# Changing a nanobody against a Novosphingobium monooxygenase

An arginine on a loop of the antibiotic biosynthesis monooxygenase from Novosphingobium offers a binder both a positive charge and an accessible backbone. Around it lie a second arginine and hydrophobic helix surfaces.

Target sequence: MPIAIVGQFRIPVENLAAARPLMIAVIQASRAEAGCIEYNYAEDLLDPGLIRVSEIWESREHLAAHFKSAHMQRWIAERADLGLSSRQVTGFAAERGEPL

Starting nanobody: QVQLQESGGGLVQAGGSLRLSCAASGSIFRIIAMDWDRQAPGKQRELVATITSKGRTYYADSVKGRFTISRDNAKNTVYLQMNSLKPEDTAVYYCNADVLTEDLMDRNYWGQGTQVTVSS

All structures and binding changes here are computed predictions, unconfirmed by measurement. Numbering is sequential along each chain, not an antibody scheme.

At the start, the nanobody's CDR3 meets the target's R79 and R87, its CDR2 lies near target P12 and D81, and its D35, D37 and W110 line target residues S85 to R87. Each variant is compared with the template, the best design so far. Changed residues belong to the binder, and the partners they touch belong to the target.

## R56->Y/Y58->D/D98->E/R107->K

R56 grazes D81, Y58 covers P12, E14, N15 and G83, D98 forms salt bridges with R79 and R87, and R107 brushes R87. What follows from changing all four?

Predicted affinity is lower. Y56 takes over much of the patch that D58 vacates and E98 keeps both bridges, but binder D37 loses its hydrogen bond to S86. No single change can be blamed.

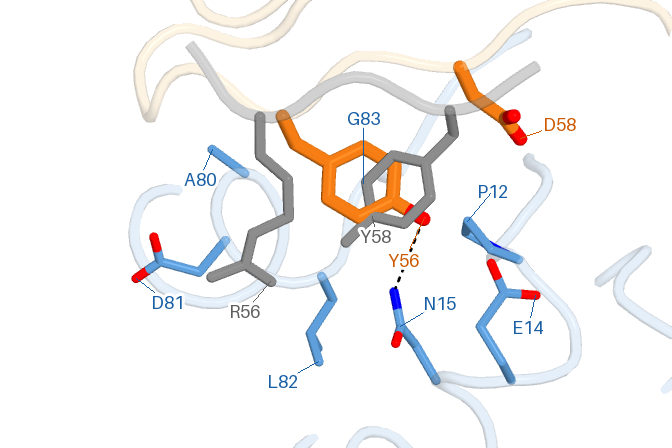
R56->Y/Y58->D near target P12, E14 and N15, with old side chains gray, new ones orange and target residues blue. Throughout, dashed lines are the polar contacts of just the one model drawn; some don't hold up in repeat predictions, and the text doesn't count them.

## N108->F

N108 rests against R87 and Q88 and hydrogen-bonds to the V89 backbone. How does a ring fare here?

It is predicted to be severely damaging. F108 touches all three residues, but its bulk probably suits this close approach to the target backbone poorly.

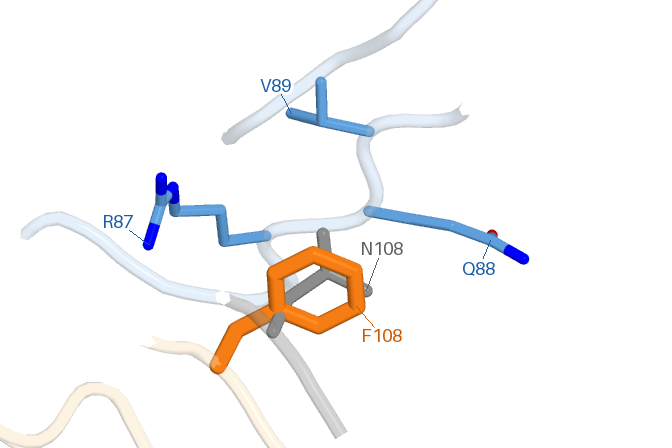
N108->F beside target R87, Q88 and V89.

## I32->F

I32, in CDR1, leans on the helix residue I76. What does a larger hydrophobic side chain do?

The change is predicted to impair binding. F32 also reaches A80, but binder D98 loses its bridge to R79, suggesting that the ring disturbs its neighbours.

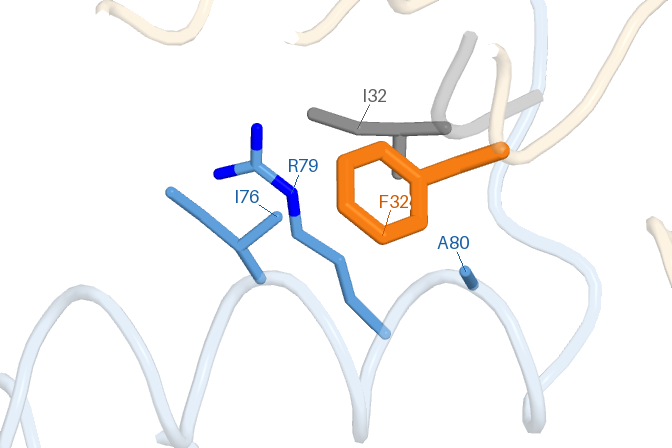
I32->F with target I76, R79 and A80.

## D98->Q/D106->G

Both aspartates pair with R79 and R87, and D106 also contacts F67 and I76. What happens without them?

The pair is predicted to destabilize the complex greatly, and no reliable binding pose emerges. Removing both partners of the arginines at once is the likely cause.

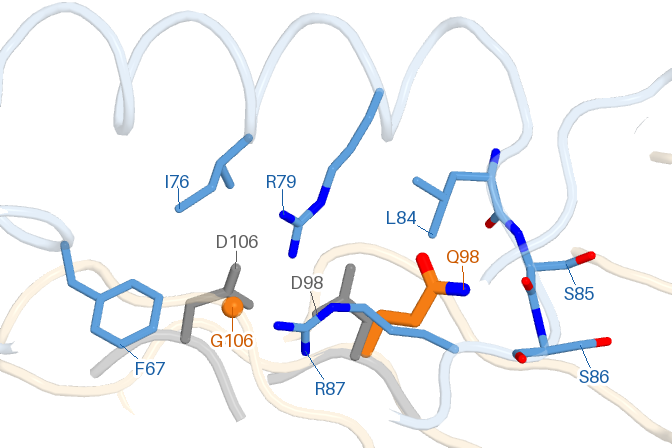
D98->Q/D106->G overlaid on the template's pose near target R79 and R87.

## I32->Y

How does tyrosine compare with I32 against I76?

Predicted affinity is lower. Y32 touches I76 and A80, while binder M105 loses contact with A64. As with phenylalanine, the ring may be too bulky.

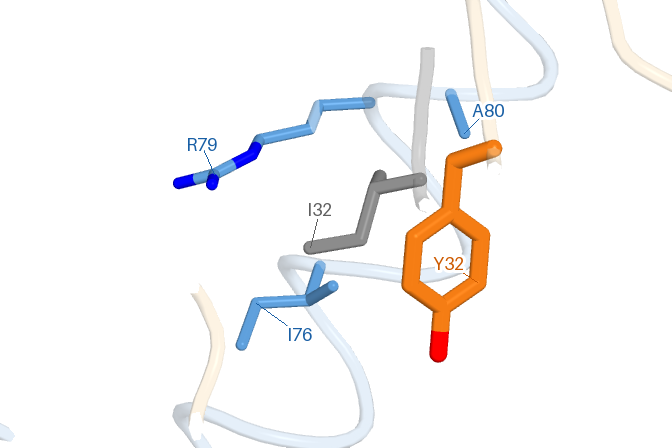
I32->Y with target I76, R79 and A80.

## D106->R

D106 sits among F67, I76, R79 and R87. What does reversing its charge do?

It is predicted to impair binding severely, leaving no dependable pose. A long, positive side chain probably meets both crowding and repulsion beside two arginines.

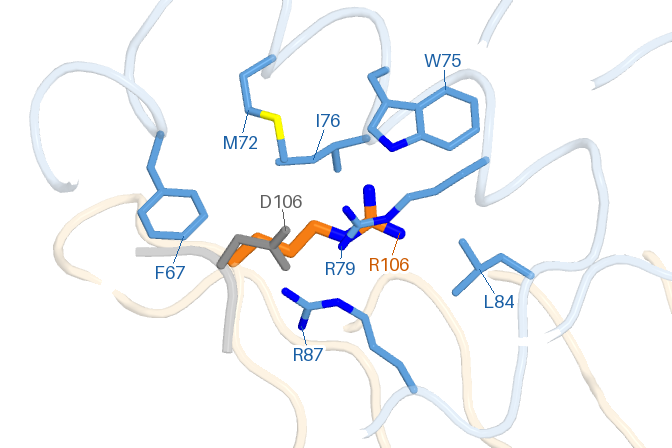
D106->R overlaid on the template's pose among target F67, I76, R79 and R87.

## K54->R/D103->Y/L104->K/D106->S

K54 pairs with D81, D103 and L104 skim K68, and D106 bridges both arginines. How does this set fare?

Predicted affinity is much lower. R54 keeps its salt bridge, Y103 finds no stable partner, and the K104 backbone bonds to Q73. S106 bonds to R79 but lets go of F67 and R87, and binder D98 also loses R87. That weaker hold on R87 may contribute.

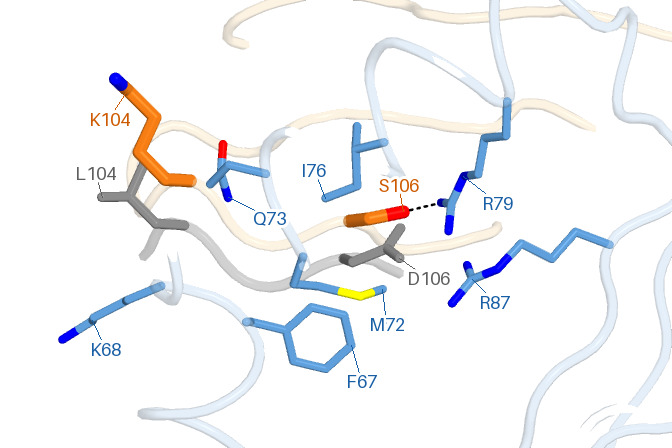
L104->K/D106->S near target F67, Q73, R79 and R87.

## D98->G/L104->F

D98 bridges R79 and R87, while L104 lightly touches F67 and K68. What do glycine and phenylalanine bring?

They are predicted to be highly damaging. F104 remains peripheral and G98 makes no lasting contact, so the missing salt bridges are the likelier explanation.

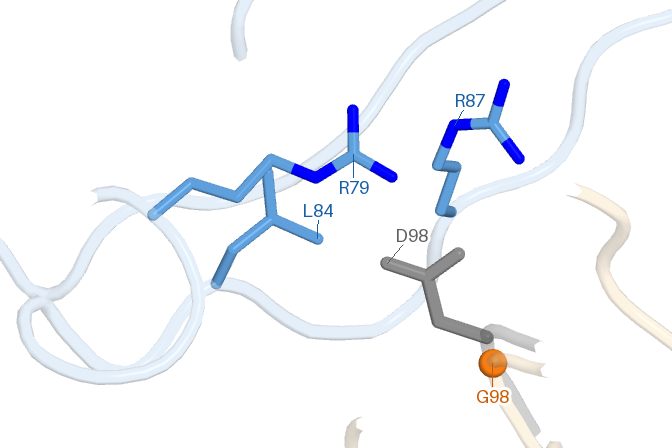
D98->G near target R79, L84 and R87.

## N108->S

N108 contacts R87, Q88 and the V89 backbone. What happens when it shrinks?

Serine is predicted to be advantageous, and this variant becomes the template. S108 lies against R87 and hydrogen-bonds to its backbone. A small polar group seems to fit better here, even with fewer partners.

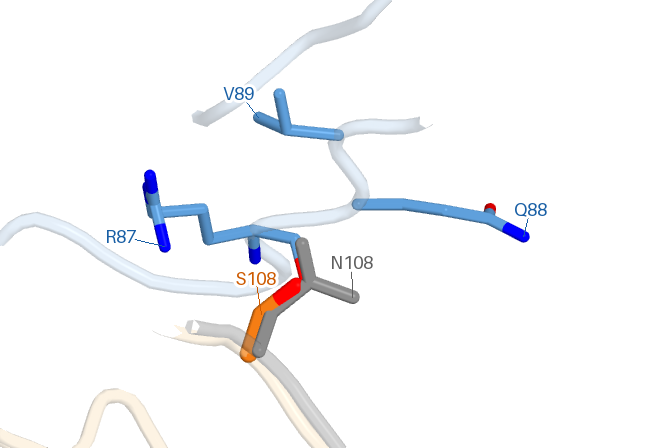
N108->S beside target R87, Q88 and V89.

## I32->Y/N96->R/D106->E/R107->G

I32 now touches I76 and A80, N96 bonds to the S86 and R87 backbone, D106 pairs with both arginines, and R107 grazes R87. What do these replacements do?

They are predicted to destabilize the complex severely, and no pose can be trusted. Y32 was unfavorable alone, and R96 adds bulk and positive charge near R87, but the causes cannot be separated.

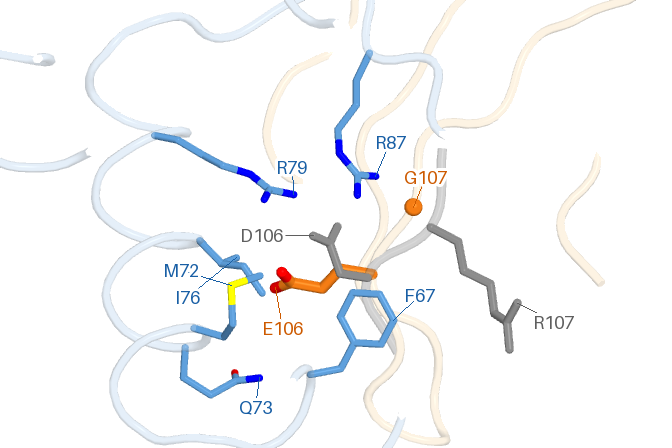
D106->E/R107->G overlaid on the template's pose near target R79 and R87.

## I32->W/D35->E

I32 meets I76 and A80, while D35 touches S85 and bonds to the S86 backbone. What if both grow?

Predicted affinity is far lower. E35 keeps the same contacts and W32 adds A77. The result fits the poor showing of other rings at 32, though the longer acid may share responsibility.

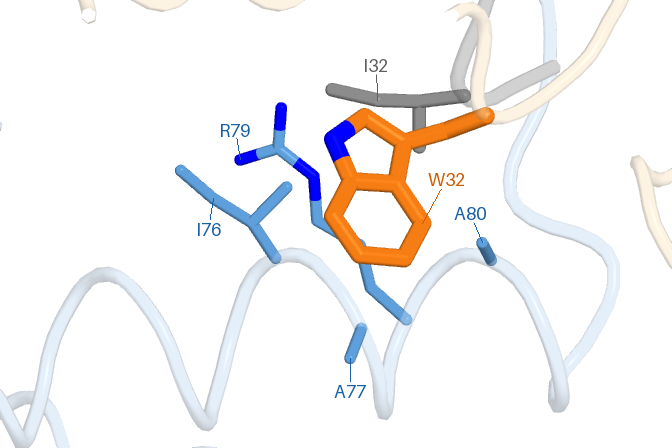
I32->W with target I76, A77, R79 and A80.

## D103->W

D103 only brushes K68. What does tryptophan do at this edge?

The change is predicted to impair binding. W103 finds no steady partner, and binder M105 loses A64. An altered CDR3 shape is possible, but the contacts explain little.

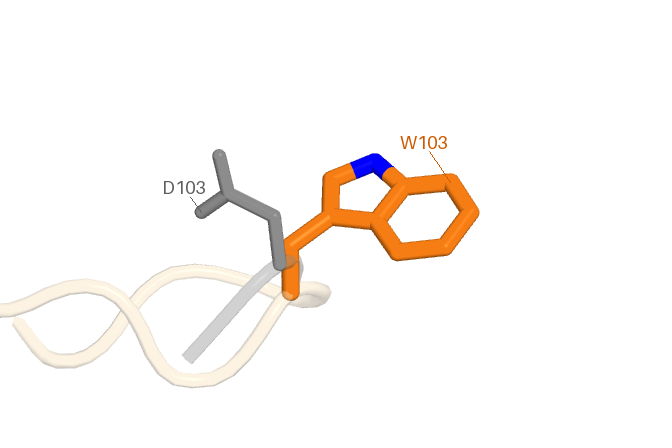
D103->W, with no target residue close enough to be drawn.

## Y58->F

Y58 lies against P12 and E14 and hydrogen-bonds to N15. What does removing its hydroxyl do?

The change is predicted to be tolerated, with about equal affinity, and the template stays. F58 contacts P12, L82 and G83, so nonpolar packing apparently offsets the lost bond.

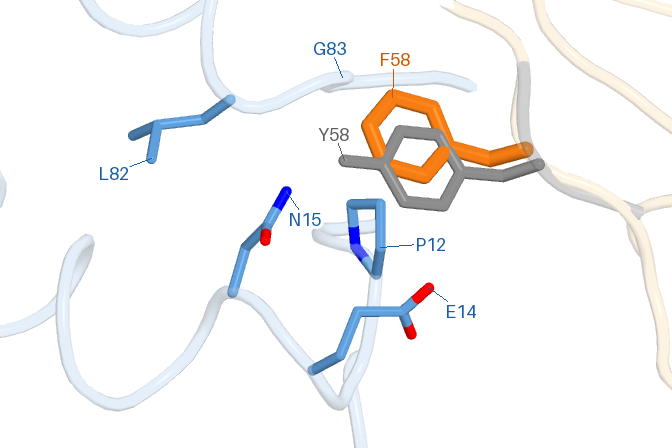
Y58->F among target P12, N15, L82 and G83.

## T52->N/R56->K/Y58->F/M105->W

T52 skims A80, D81 and G83, R56 has no steady partner, Y58 meets P12, E14 and N15, and M105 touches A64 and F67. How does this combination fare?

It is predicted to stabilize the complex, and all four changes enter the template. N52 and K56 bond to the backbone of A80 and D81, respectively. F58 sits as it did alone, and W105 spreads across R60, L63, A64 and F67. Since F58 alone was neutral, the new bonds or the broader helix coverage probably account for the gain.

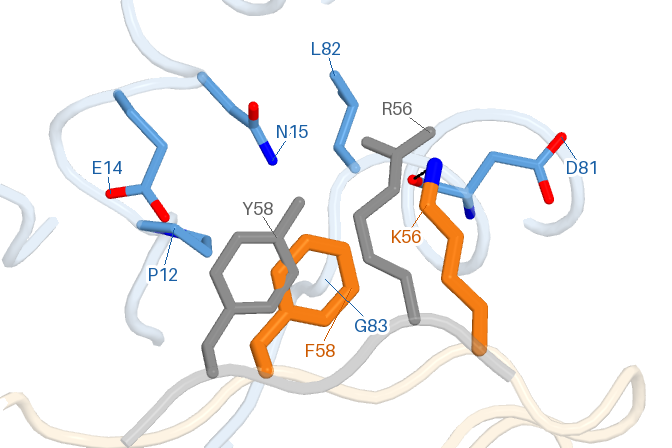
R56->K/Y58->F near target P12, D81, L82 and G83.

## N52->V/D106->F

N52 bonds to the A80 backbone, and D106 engages both arginines as well as F67 and I76. How do nonpolar replacements do?

They are predicted to be very damaging. V52 still touches A80, and F106 still touches F67 and I76, but their polar bonds vanish. Packing alone seems a poor substitute.

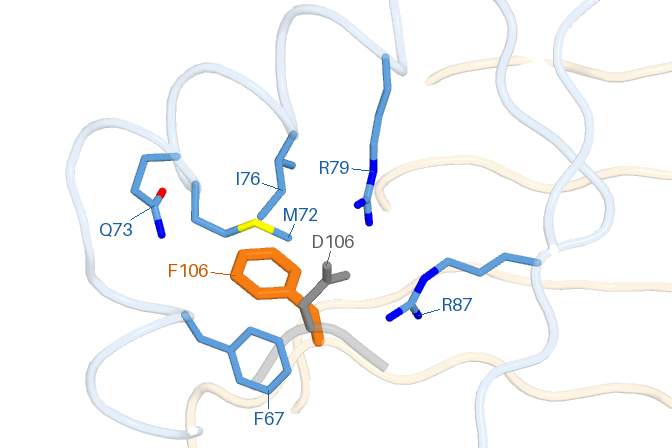
D106->F among target F67, I76, R79 and R87.

## I32->L/F58->Y/D98->L/D106->G

I32 touches I76, F58 covers P12, L82 and G83, and both aspartates pair with the arginines. What results from these four changes?

Predicted affinity is much lower, with no credible pose. Tyrosine and phenylalanine were interchangeable at 58 earlier, so suspicion falls mainly on stripping the polar groups from 98 and 106.

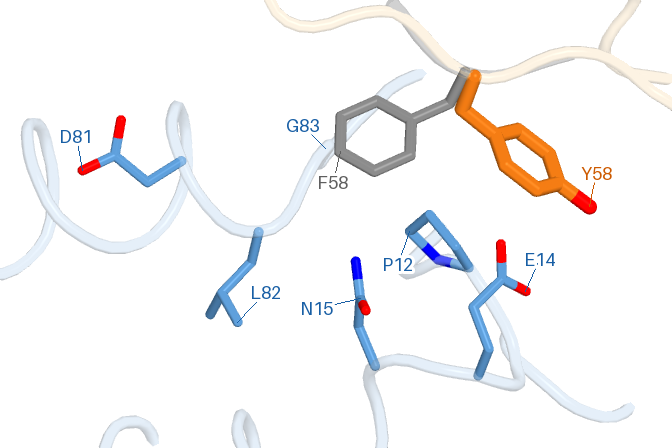
F58->Y overlaid on the template's pose near target P12, N15 and L82.

## D98->V/S108->I

D98 bridges R79 and R87, and S108 now bonds to the backbone of R87 and V89. What do branched hydrophobic residues do here?

The pair is predicted to impair binding greatly, and the model settles on no convincing pose. Neither side chain can hydrogen-bond, which probably leaves polar target groups unsatisfied.

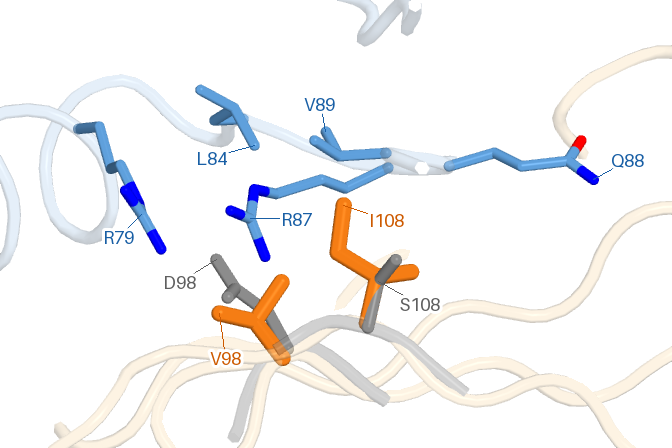
D98->V/S108->I overlaid on the template's pose near target R79, R87 and V89.

## T101->D/D106->N

T101 has no stable contact, while D106 touches F67 and I76 and forms salt bridges with both arginines. What happens when the acid moves?

The pair is predicted to improve binding, and both changes are kept. N106 preserves the packing and hydrogen-bonds to R79 and R87, while D101 stays free of the target. Shape and hydrogen bonding may therefore matter more than charge at 106, although D101 could help indirectly by supplying negative charge.

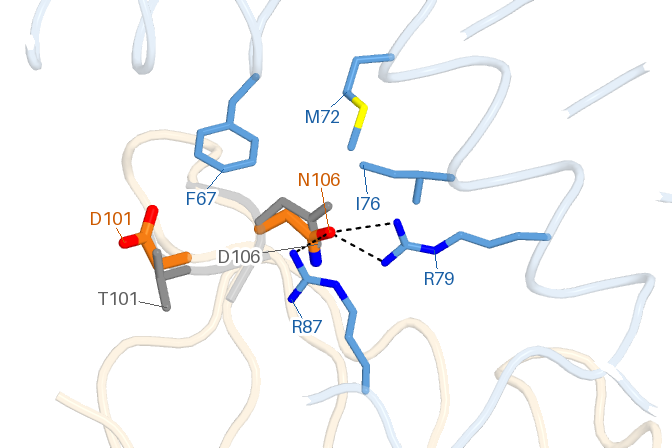
T101->D/D106->N with target F67, I76, R79 and R87.

## What the target wants from a binder

The best design carries T52->N/R56->K/Y58->F/T101->D/M105->W/D106->N/N108->S. Its interface is modelled with confidence, and its predicted affinity is far higher than the starting nanobody's.

Final sequence: QVQLQESGGGLVQAGGSLRLSCAASGSIFRIIAMDWDRQAPGKQRELVATINSKGKTFYADSVKGRFTISRDNAKNTVYLQMNSLKPEDTAVYYCNADVLDEDLWNRSYWGQGTQVTVSS

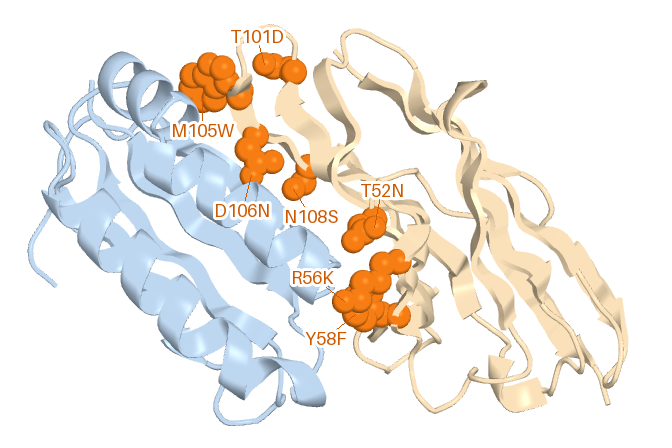
The final complex, with the target pale blue, the binder pale orange and the changed side chains as orange spheres.

The predictions favor compact polar partners for the target's R79 and R87. At binder position 106, that means asparagine or aspartate. At 98 it means aspartate, which pairs with R79 in the final model, though it was never changed alone. Serine suits 108, beside the target backbone, and binder D35, D37, N96 and W110 supply further hydrogen bonds to S86 and R87.

Around this polar core, the favored design has isoleucine at 32 against target I76, a ring at 58 over P12, and tryptophan at 105 across R60, L63, A64 and F67. Its N52 and K56 bond to the target backbone at A80 and D81. The choices at 52, 56 and 105 are supported only as a group.

The predictions disfavor rings at binder positions 32 and 108, tryptophan at 103, arginine at 106, and combinations that leave 98 or 106 without a polar side chain. Touching more of this target does not by itself raise predicted affinity.